# Mutations at the interface of a minibinder and a Legionella RlpA protein

An isoleucine in a target loop, contacted by both a strand and a helix of the binder, was the most distinctive residue of the site studied here. The target was a septal ring lytic transglycosylase of the RlpA family from Legionella, and its partner was an 85-residue minibinder. Every structure and binding outcome below was computationally predicted rather than measured.

Target sequence: MYAMTAAHPTLPFATRVRVKNLNNGRTILVRITDRGPFLSNRIIDLSFAAAKKLGIKGIAPVEIEVV

Starting binder sequence: QYAFLINREGIPPSLLRRVFAEKAERFRKEGLISDRVLDVLTRSLEGALSAGRSNFILEVKTKEDGNQVLNLMQEVFAQVDKEMQ

Predicted starting complex, target first:
Amino acid sequence: MYAMTAAHPTLPFATRVRVKNLNNGRTILVRITDRGPFLSNRIIDLSFAAAKKLGIKGIAPVEIEVV
Amino acid sequence: QYAFLINREGIPPSLLRRVFAEKAERFRKEGLISDRVLDVLTRSLEGALSAGRSNFILEVKTKEDGNQVLNLMQEVFAQVDKEMQ
Repeated sequence: MYAMTAAHPTLPFATRVRVKNLNNGRTILVRITDRGPFLSNRIIDLSFAAAKKLGIKGIAPVEIEVV
Repeated sequence: QYAFLINREGIPPSLLRRVFAEKAERFRKEGLISDRVLDVLTRSLEGALSAGRSNFILEVKTKEDGNQVLNLMQEVFAQVDKEMQ
């Protein structure tokens, strides 16, 4: 929860993913450390620390890039 | 592809479910969101709530789908903020 990590259904563990908040320009780098989510169109879940650093309350458009 | 981070941290799940249901029904009745986009959004939100996740990223294929998601969720969060004052 406090590390810069994320869950992804299929990416190899330790894969690095860059997420950019398009409203404020903030960018974070997270490591895939967990599986899921496994439901619907949802593609990635960020740790609490990662989401907080992005500065998103409610909804914001983002860009996602596997690095 | 059009992706959105939805962060509900600090919002009681029951409040979010009720407000989402109310706003979603109005959007559907007024033709502001298609049944397909609403279904995707509803399933994603309920999945995250059921899993106890405070945030998730949703991806849709078209700009119009993205605008519908954004417009609805902005109204949902605005009403939630008002009720939590």

That isoleucine was the target's Ile59. The binder's first strand paired with the target backbone around it, while the second strand ran along the target loop from Asn41 to Leu46. Each trial mutated the parent, meaning the best binder so far, and mutations were carried forward only where stated.

## 1. Phe4 and Glu59

With isoleucine in place of Phe4 and glutamine in place of Glu59, the overall prediction was poorer binding. On the first strand, Phe4 had covered the target's Ile59 and Pro61, whereas the smaller isoleucine reached only Ile59. On the second, glutamine shifted a backbone hydrogen bond from the target's Asn41 to Arg42, and packed against Arg42 and Ile64 instead of Ile43. Either mutation could have been responsible.

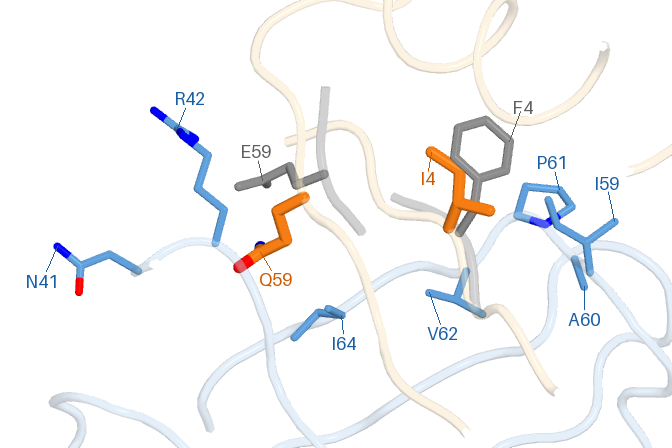
Isoleucine in place of Phe4 and glutamine in place of Glu59, with old side chains gray, new ones orange, and target residues, including Asn41, Arg42, Ile59 and Pro61, blue. Here and below, any dashes link polar atoms that lie close in one sampled model; the text goes by what most predictions agree on, which may be fewer bonds.

## 2. Phe77

The variant with leucine in place of Phe77 was expected to bind less avidly than the parent. Both side chains reached from the third helix to the target's Gly58 and Ile59, so the contacts did not explain the loss. A flat ring may have covered the backbone at the glycine more fully.

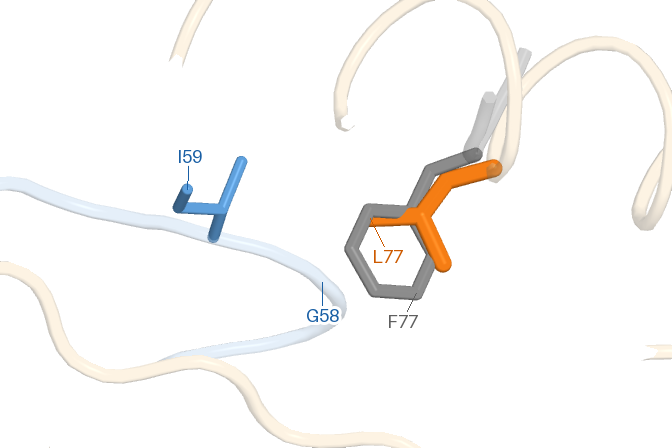
Leucine in place of Phe77, beside the target's Gly58 and Ile59.

## 3. Ile6

In the predictions, asparagine in place of Ile6 appeared to compromise binding severely. This first-strand isoleucine had rested against the target's Ile59, and the variant could not be placed reliably on the target. A polar amide was probably a poor partner for that hydrocarbon side chain.

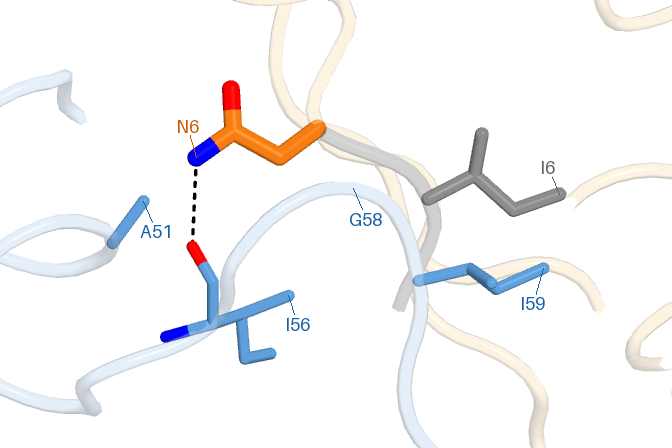
Asparagine in place of Ile6, near the target's Ile56, Gly58 and Ile59.

## 4. Asn7 and Glu9

Leucine in place of Asn7, with aspartate in place of Glu9, produced a large predicted impairment. Asn7, on the first strand, had hydrogen-bonded to the target backbone at Ile56 and Gly58, whereas leucine only grazed Gly58. In the following loop, the shorter aspartate lost steady contact with the target's Phe48. The missing hydrogen bonds were a plausible cause, although the mutations were not separated.

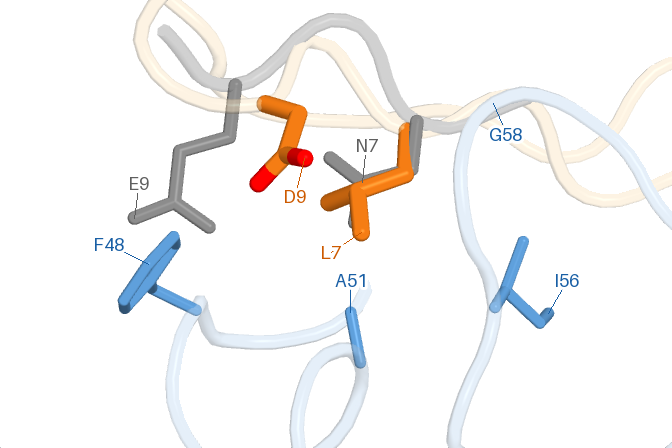
Leucine in place of Asn7 and aspartate in place of Glu9, with the target's Phe48, Ile56 and Gly58.

## 5. Asn55 and Ile57

When tyrosine in place of Asn55 and tryptophan in place of Ile57 were assessed, the modelled binder fell far short of the parent. On the second strand, Asn55 had hydrogen-bonded to the backbone of the target's Leu46, while Ile57 lay among the target's Ile43, Ile44, Leu46, Val62 and Ile64. No dependable bound arrangement emerged, perhaps because the bulky rings crowded the strand away.

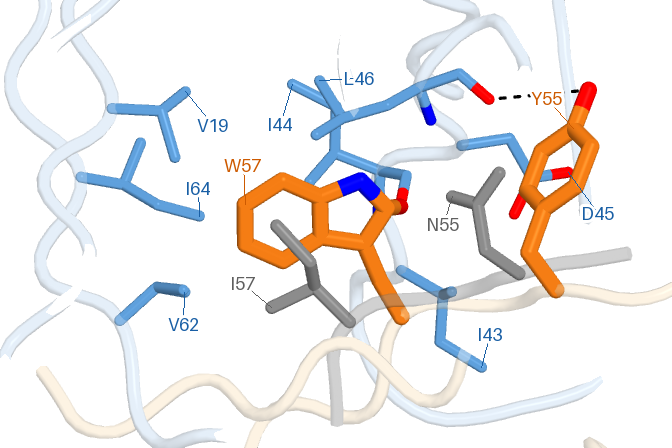
Tyrosine in place of Asn55 and tryptophan in place of Ile57, with the target's Ile43, Ile44, Leu46 and Val62.

## 6. Asn55

Compared with the parent, the binder carrying tryptophan in place of Asn55 showed a loss of predicted affinity. The ring kept contact with the target's Ala51 and reached Phe48, but gave up both the packing and the hydrogen bond with Leu46. The new aromatic contact apparently did not compensate.

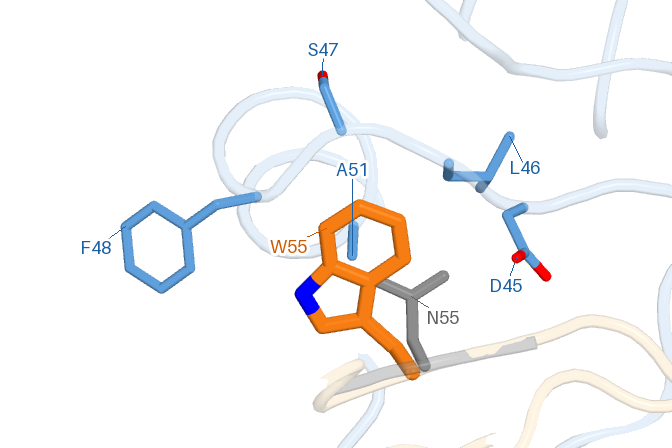
Tryptophan in place of Asn55, near the target's Leu46, Phe48 and Ala51.

## 7. Asn7

For valine in place of Asn7, the computed result was poorer binding. Valine preserved the backbone pairing with the target's Gly58 and the packing against Ile56, but had no amide to bond to the Ile56 backbone. The binder's Ile57 also lost its hydrogen bond to the target's Ile44 and its contact with Leu46 and Val62, suggesting that the amide helped seat the wider interface.

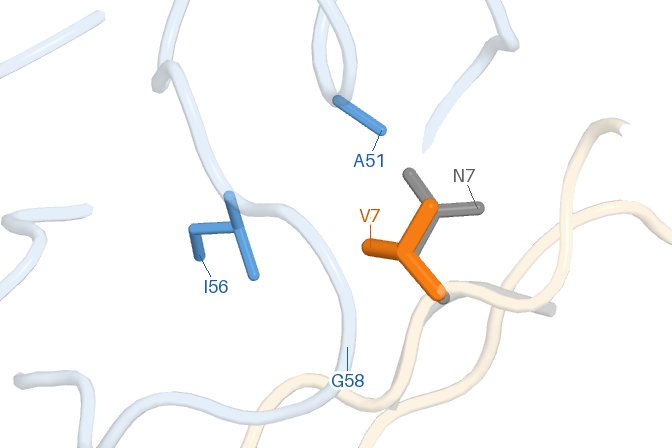
Valine in place of Asn7, beside the target's Ala51, Ile56 and Gly58.

## 8. Ile6 and Phe77

The variant with leucine in place of Ile6 and asparagine in place of Phe77 was expected to bind far less avidly than the parent. Both original residues had pressed against the target's Ile59, and the variant had no well-defined binding position. Altered branching, added polarity or both may have disrupted this hydrophobic cluster.

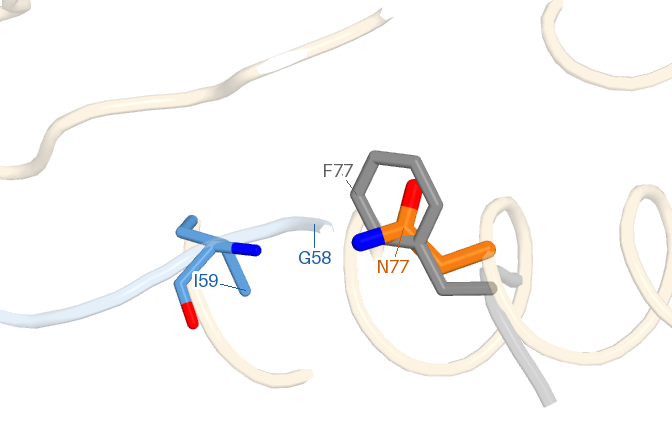
Asparagine in place of Phe77, with the target's Gly58 and Ile59.

## 9. Glu9 and Ile57

According to the modelling, arginine in place of Glu9 with phenylalanine in place of Ile57 appeared to compromise binding. Arginine still met the target's Phe48 despite the reversed charge. Phenylalanine lost the target's Ile43 and Leu46, and the binder's Asn55 parted from the target's Ala51. The ring may have displaced the second strand, though arginine could also have contributed.

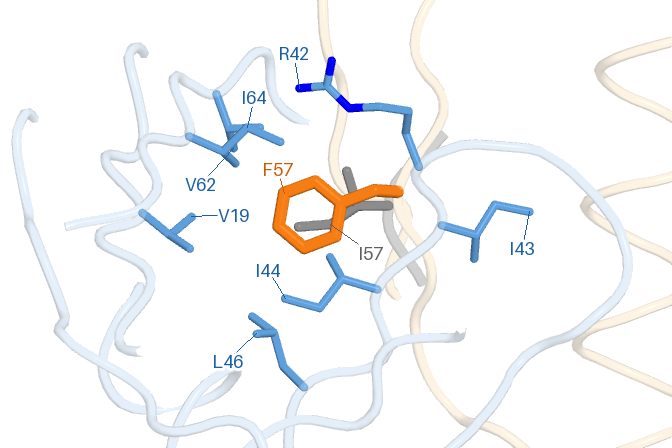
Phenylalanine in place of Ile57, among the target's Ile43, Ile44, Val62 and Ile64.

## 10. Leu5 and Arg53

Lysine in place of Leu5, with tyrosine in place of Arg53, brought a severe predicted impairment. Leu5, on the first strand, had nestled against the target's Leu46 and Ile56, while the loop residue Arg53 formed a salt bridge with the target's Asp45. No reliable complex was obtained. Putting a charge against a hydrophobic patch was probably costly, but that effect was not isolated.

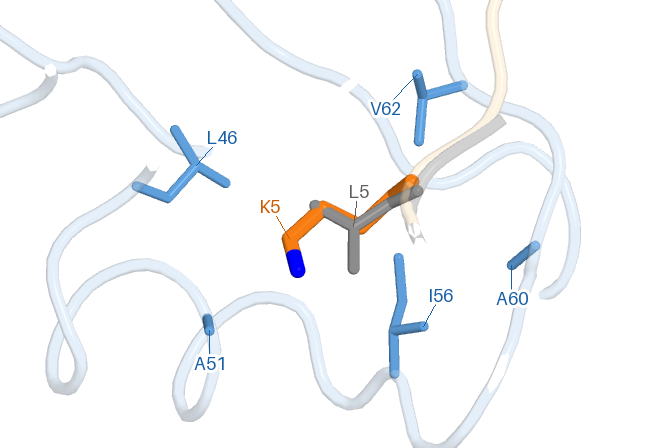
Lysine in place of Leu5, near the target's Leu46, Ile56 and Ala60.

## 11. Phe4 and Glu59

Assessed with methionine in place of Phe4 and aspartate in place of Glu59, the binder was predicted to underperform the parent. Both positions kept their target partners, and the binder's amino terminus gained contacts, but its Ile57 lost a backbone hydrogen bond to the target's Ile44. These mixed changes offered no clear explanation.

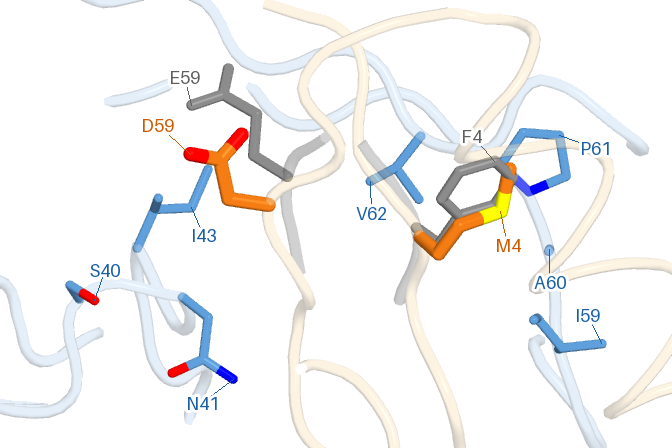
Methionine in place of Phe4 and aspartate in place of Glu59, with the target's Asn41, Ile43, Ile59 and Pro61.

## 12. Asn55

Relative to the parent, the binder carrying leucine in place of Asn55 showed a large loss of computed affinity. Leucine, similar in size, still touched the target's Leu46 and Ala51, but its side chain could not hydrogen-bond to the Leu46 backbone. Tryptophan had lost the same bond, suggesting that the amide mattered more here than hydrophobic packing.

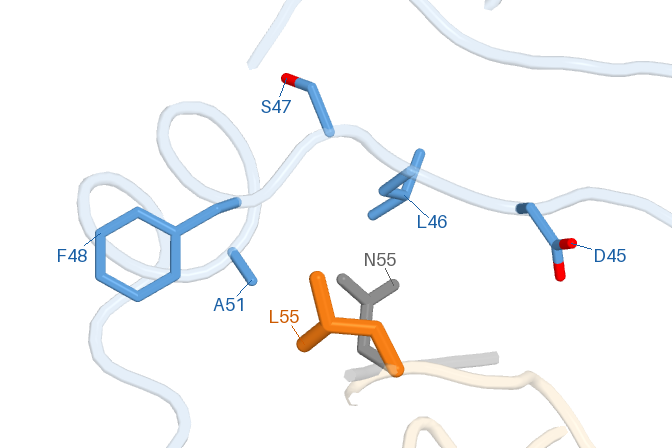
Leucine in place of Asn55, beside the target's Leu46 and Ala51.

## 13. Ile57

The prediction for tyrosine in place of Ile57 came down to poorer binding. The ring packed broadly, but the backbone hydrogen bonds to the target's Ile43 and Ile44 disappeared, as did the bond from the binder's Glu59 to the target's Asn41. As with the other aromatic residues tried here, bulk seemed to interfere with strand pairing.

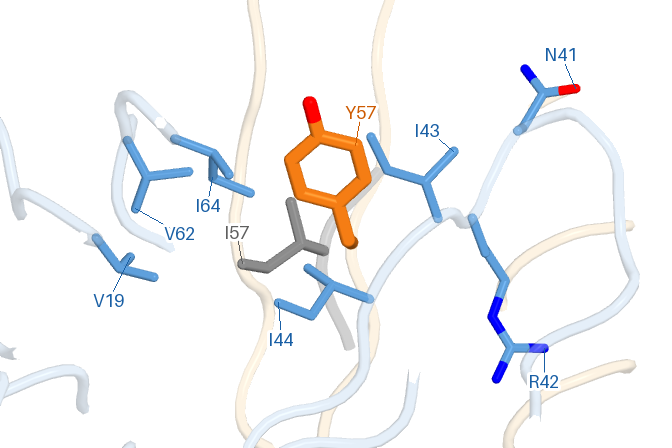
Tyrosine in place of Ile57, among the target's Arg42, Ile43, Ile44, Val62 and Ile64.

## 14. Gln74

The variant with proline in place of Gln74 was expected to bind much less avidly than the parent. Gln74 had only brushed the target's Ile59, yet the variant could not be positioned with confidence. Proline lacks the backbone amide hydrogen that a helix uses, so it probably distorted the third helix, which carried the binder's Leu70, Met73 and Phe77.

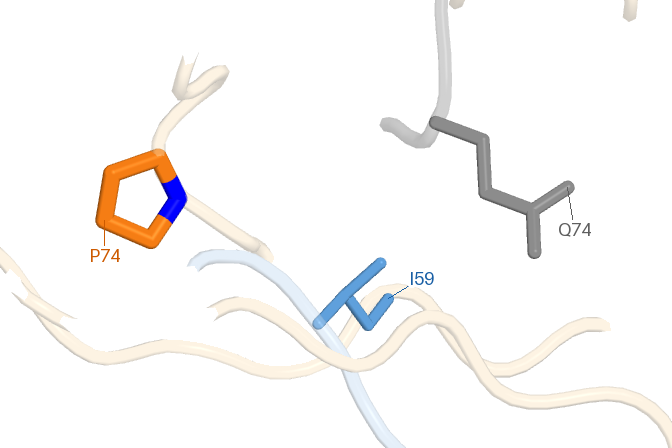
Proline in place of Gln74, with the variant laid onto the parent's pose beside the target's Ile59.

## 15. Ile57

In the calculations, alanine in place of Ile57 appeared to be neutral. Alanine retained packing and backbone pairing only with the target's Ile44, while the binder's Ser44 gained contact with the target's Arg42. Much of the isoleucine's packing therefore seemed dispensable. The parent was kept.

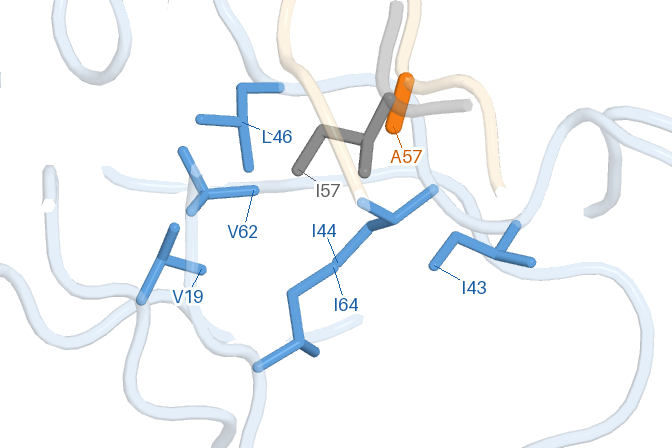
Alanine in place of Ile57, with the target's Ile43, Ile44, Leu46 and Val62.

## 16. Arg53 and Gln74

Lysine in place of Arg53, with asparagine in place of Gln74, gave a predicted improvement. The salt bridge to the target's Asp45 gave way to a glancing contact, and asparagine, like glutamine, scarcely reached the target's Ile59. The contacts did not explain the gain, although they suggested that the salt bridge was unnecessary. Both mutations were carried forward.

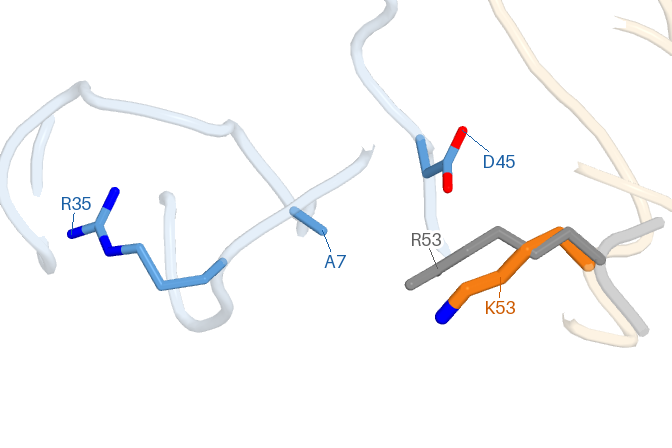
Lysine in place of Arg53, near the target's Ala7, Arg35 and Asp45.

## 17. Glu9 and Ile57

When aspartate in place of Glu9 and valine in place of Ile57 were assessed, the modelled binder outperformed the new parent. Aspartate maintained contact with the target's Phe48. Valine lay against the target's Ile43 and Ile44, giving up Leu46, Val62, Ile64 and the hydrogen bond to Ile44. A smaller side chain may have eased the strand's fit, but alanine had brought no gain and neither mutation was tested alone. Both were carried forward.

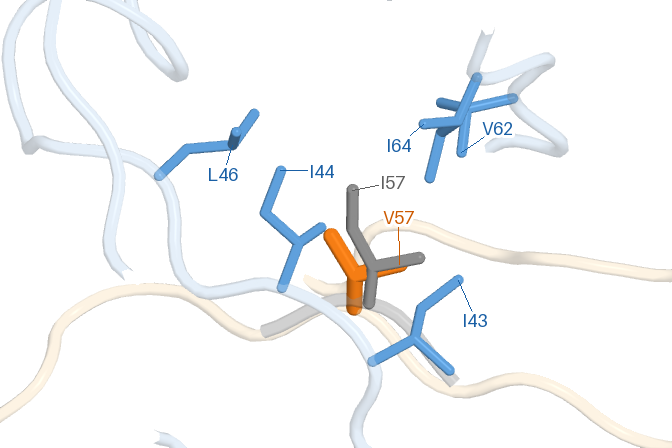
Valine in place of Ile57, with the target's Ile43, Ile44, Leu46, Val62 and Ile64.

## 18. Ser44

Compared with the parent, the binder carrying alanine in place of Ser44 showed a gain in predicted affinity. Both residues touched the target's Arg42 from the second helix, so no new contact accounted for it. Alanine may have stabilized the helix or better suited the aliphatic part of the arginine. The mutation was retained.

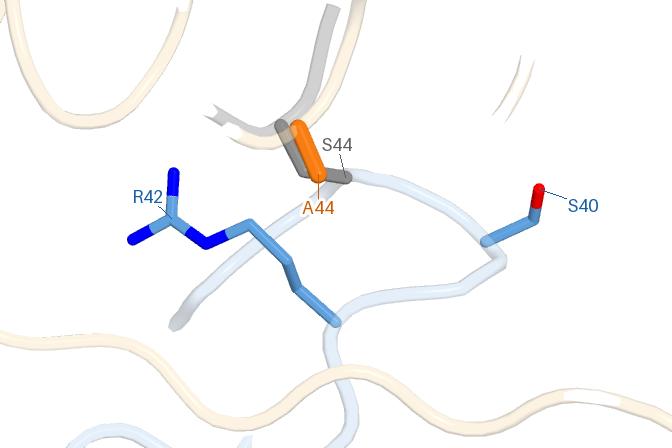
Alanine in place of Ser44, beside the target's Ser40 and Arg42.

## The resulting design and the target's preferences

The best design came from trial 18 and combined Asp9, Ala44, Lys53, Val57 and Asn74. It was predicted to bind far better than the starting binder, and its interface was modelled with confidence.

Final binder sequence: QYAFLINRDGIPPSLLRRVFAEKAERFRKEGLISDRVLDVLTRALEGALSAGKSNFVLEVKTKEDGNQVLNLMNEVFAQVDKEMQ

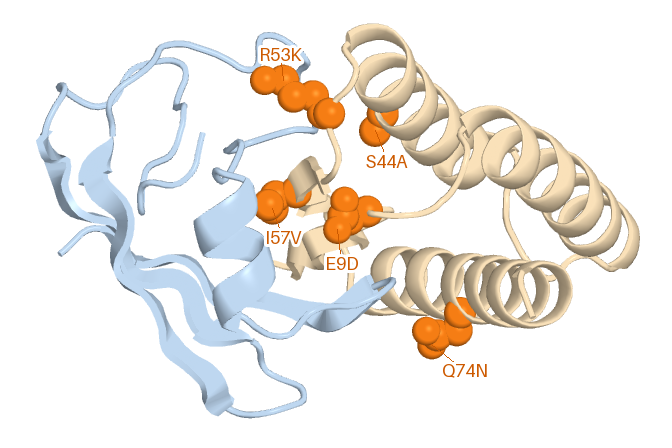
The whole final complex, with the target pale blue, the binder pale orange, and side chains that differ from the start as orange spheres.

The predictions favored a binder whose two strands paired with the target backbone, supported by asparagines at binder positions 7 and 55 that bonded to the main chain of the target's Ile56 and Leu46. They also favored hydrophobic side chains around the target's Gly58 and Ile59, supplied by the binder's Phe4, Ile6, Leu70, Met73 and Phe77, with Leu5 against the target's Leu46 and Ile56. Binder position 57 suited a small or medium aliphatic residue, and position 44 preferred alanine to serine. The binder's Asp9, Lys53, Val57 and Asn74 were favored only as members of pairs.

The changes to avoid, by these predictions, were aromatic bulk at binder position 57, hydrophobic replacements for Asn7 or Asn55, polar or charged residues at the hydrophobic contacts, and proline within the third helix.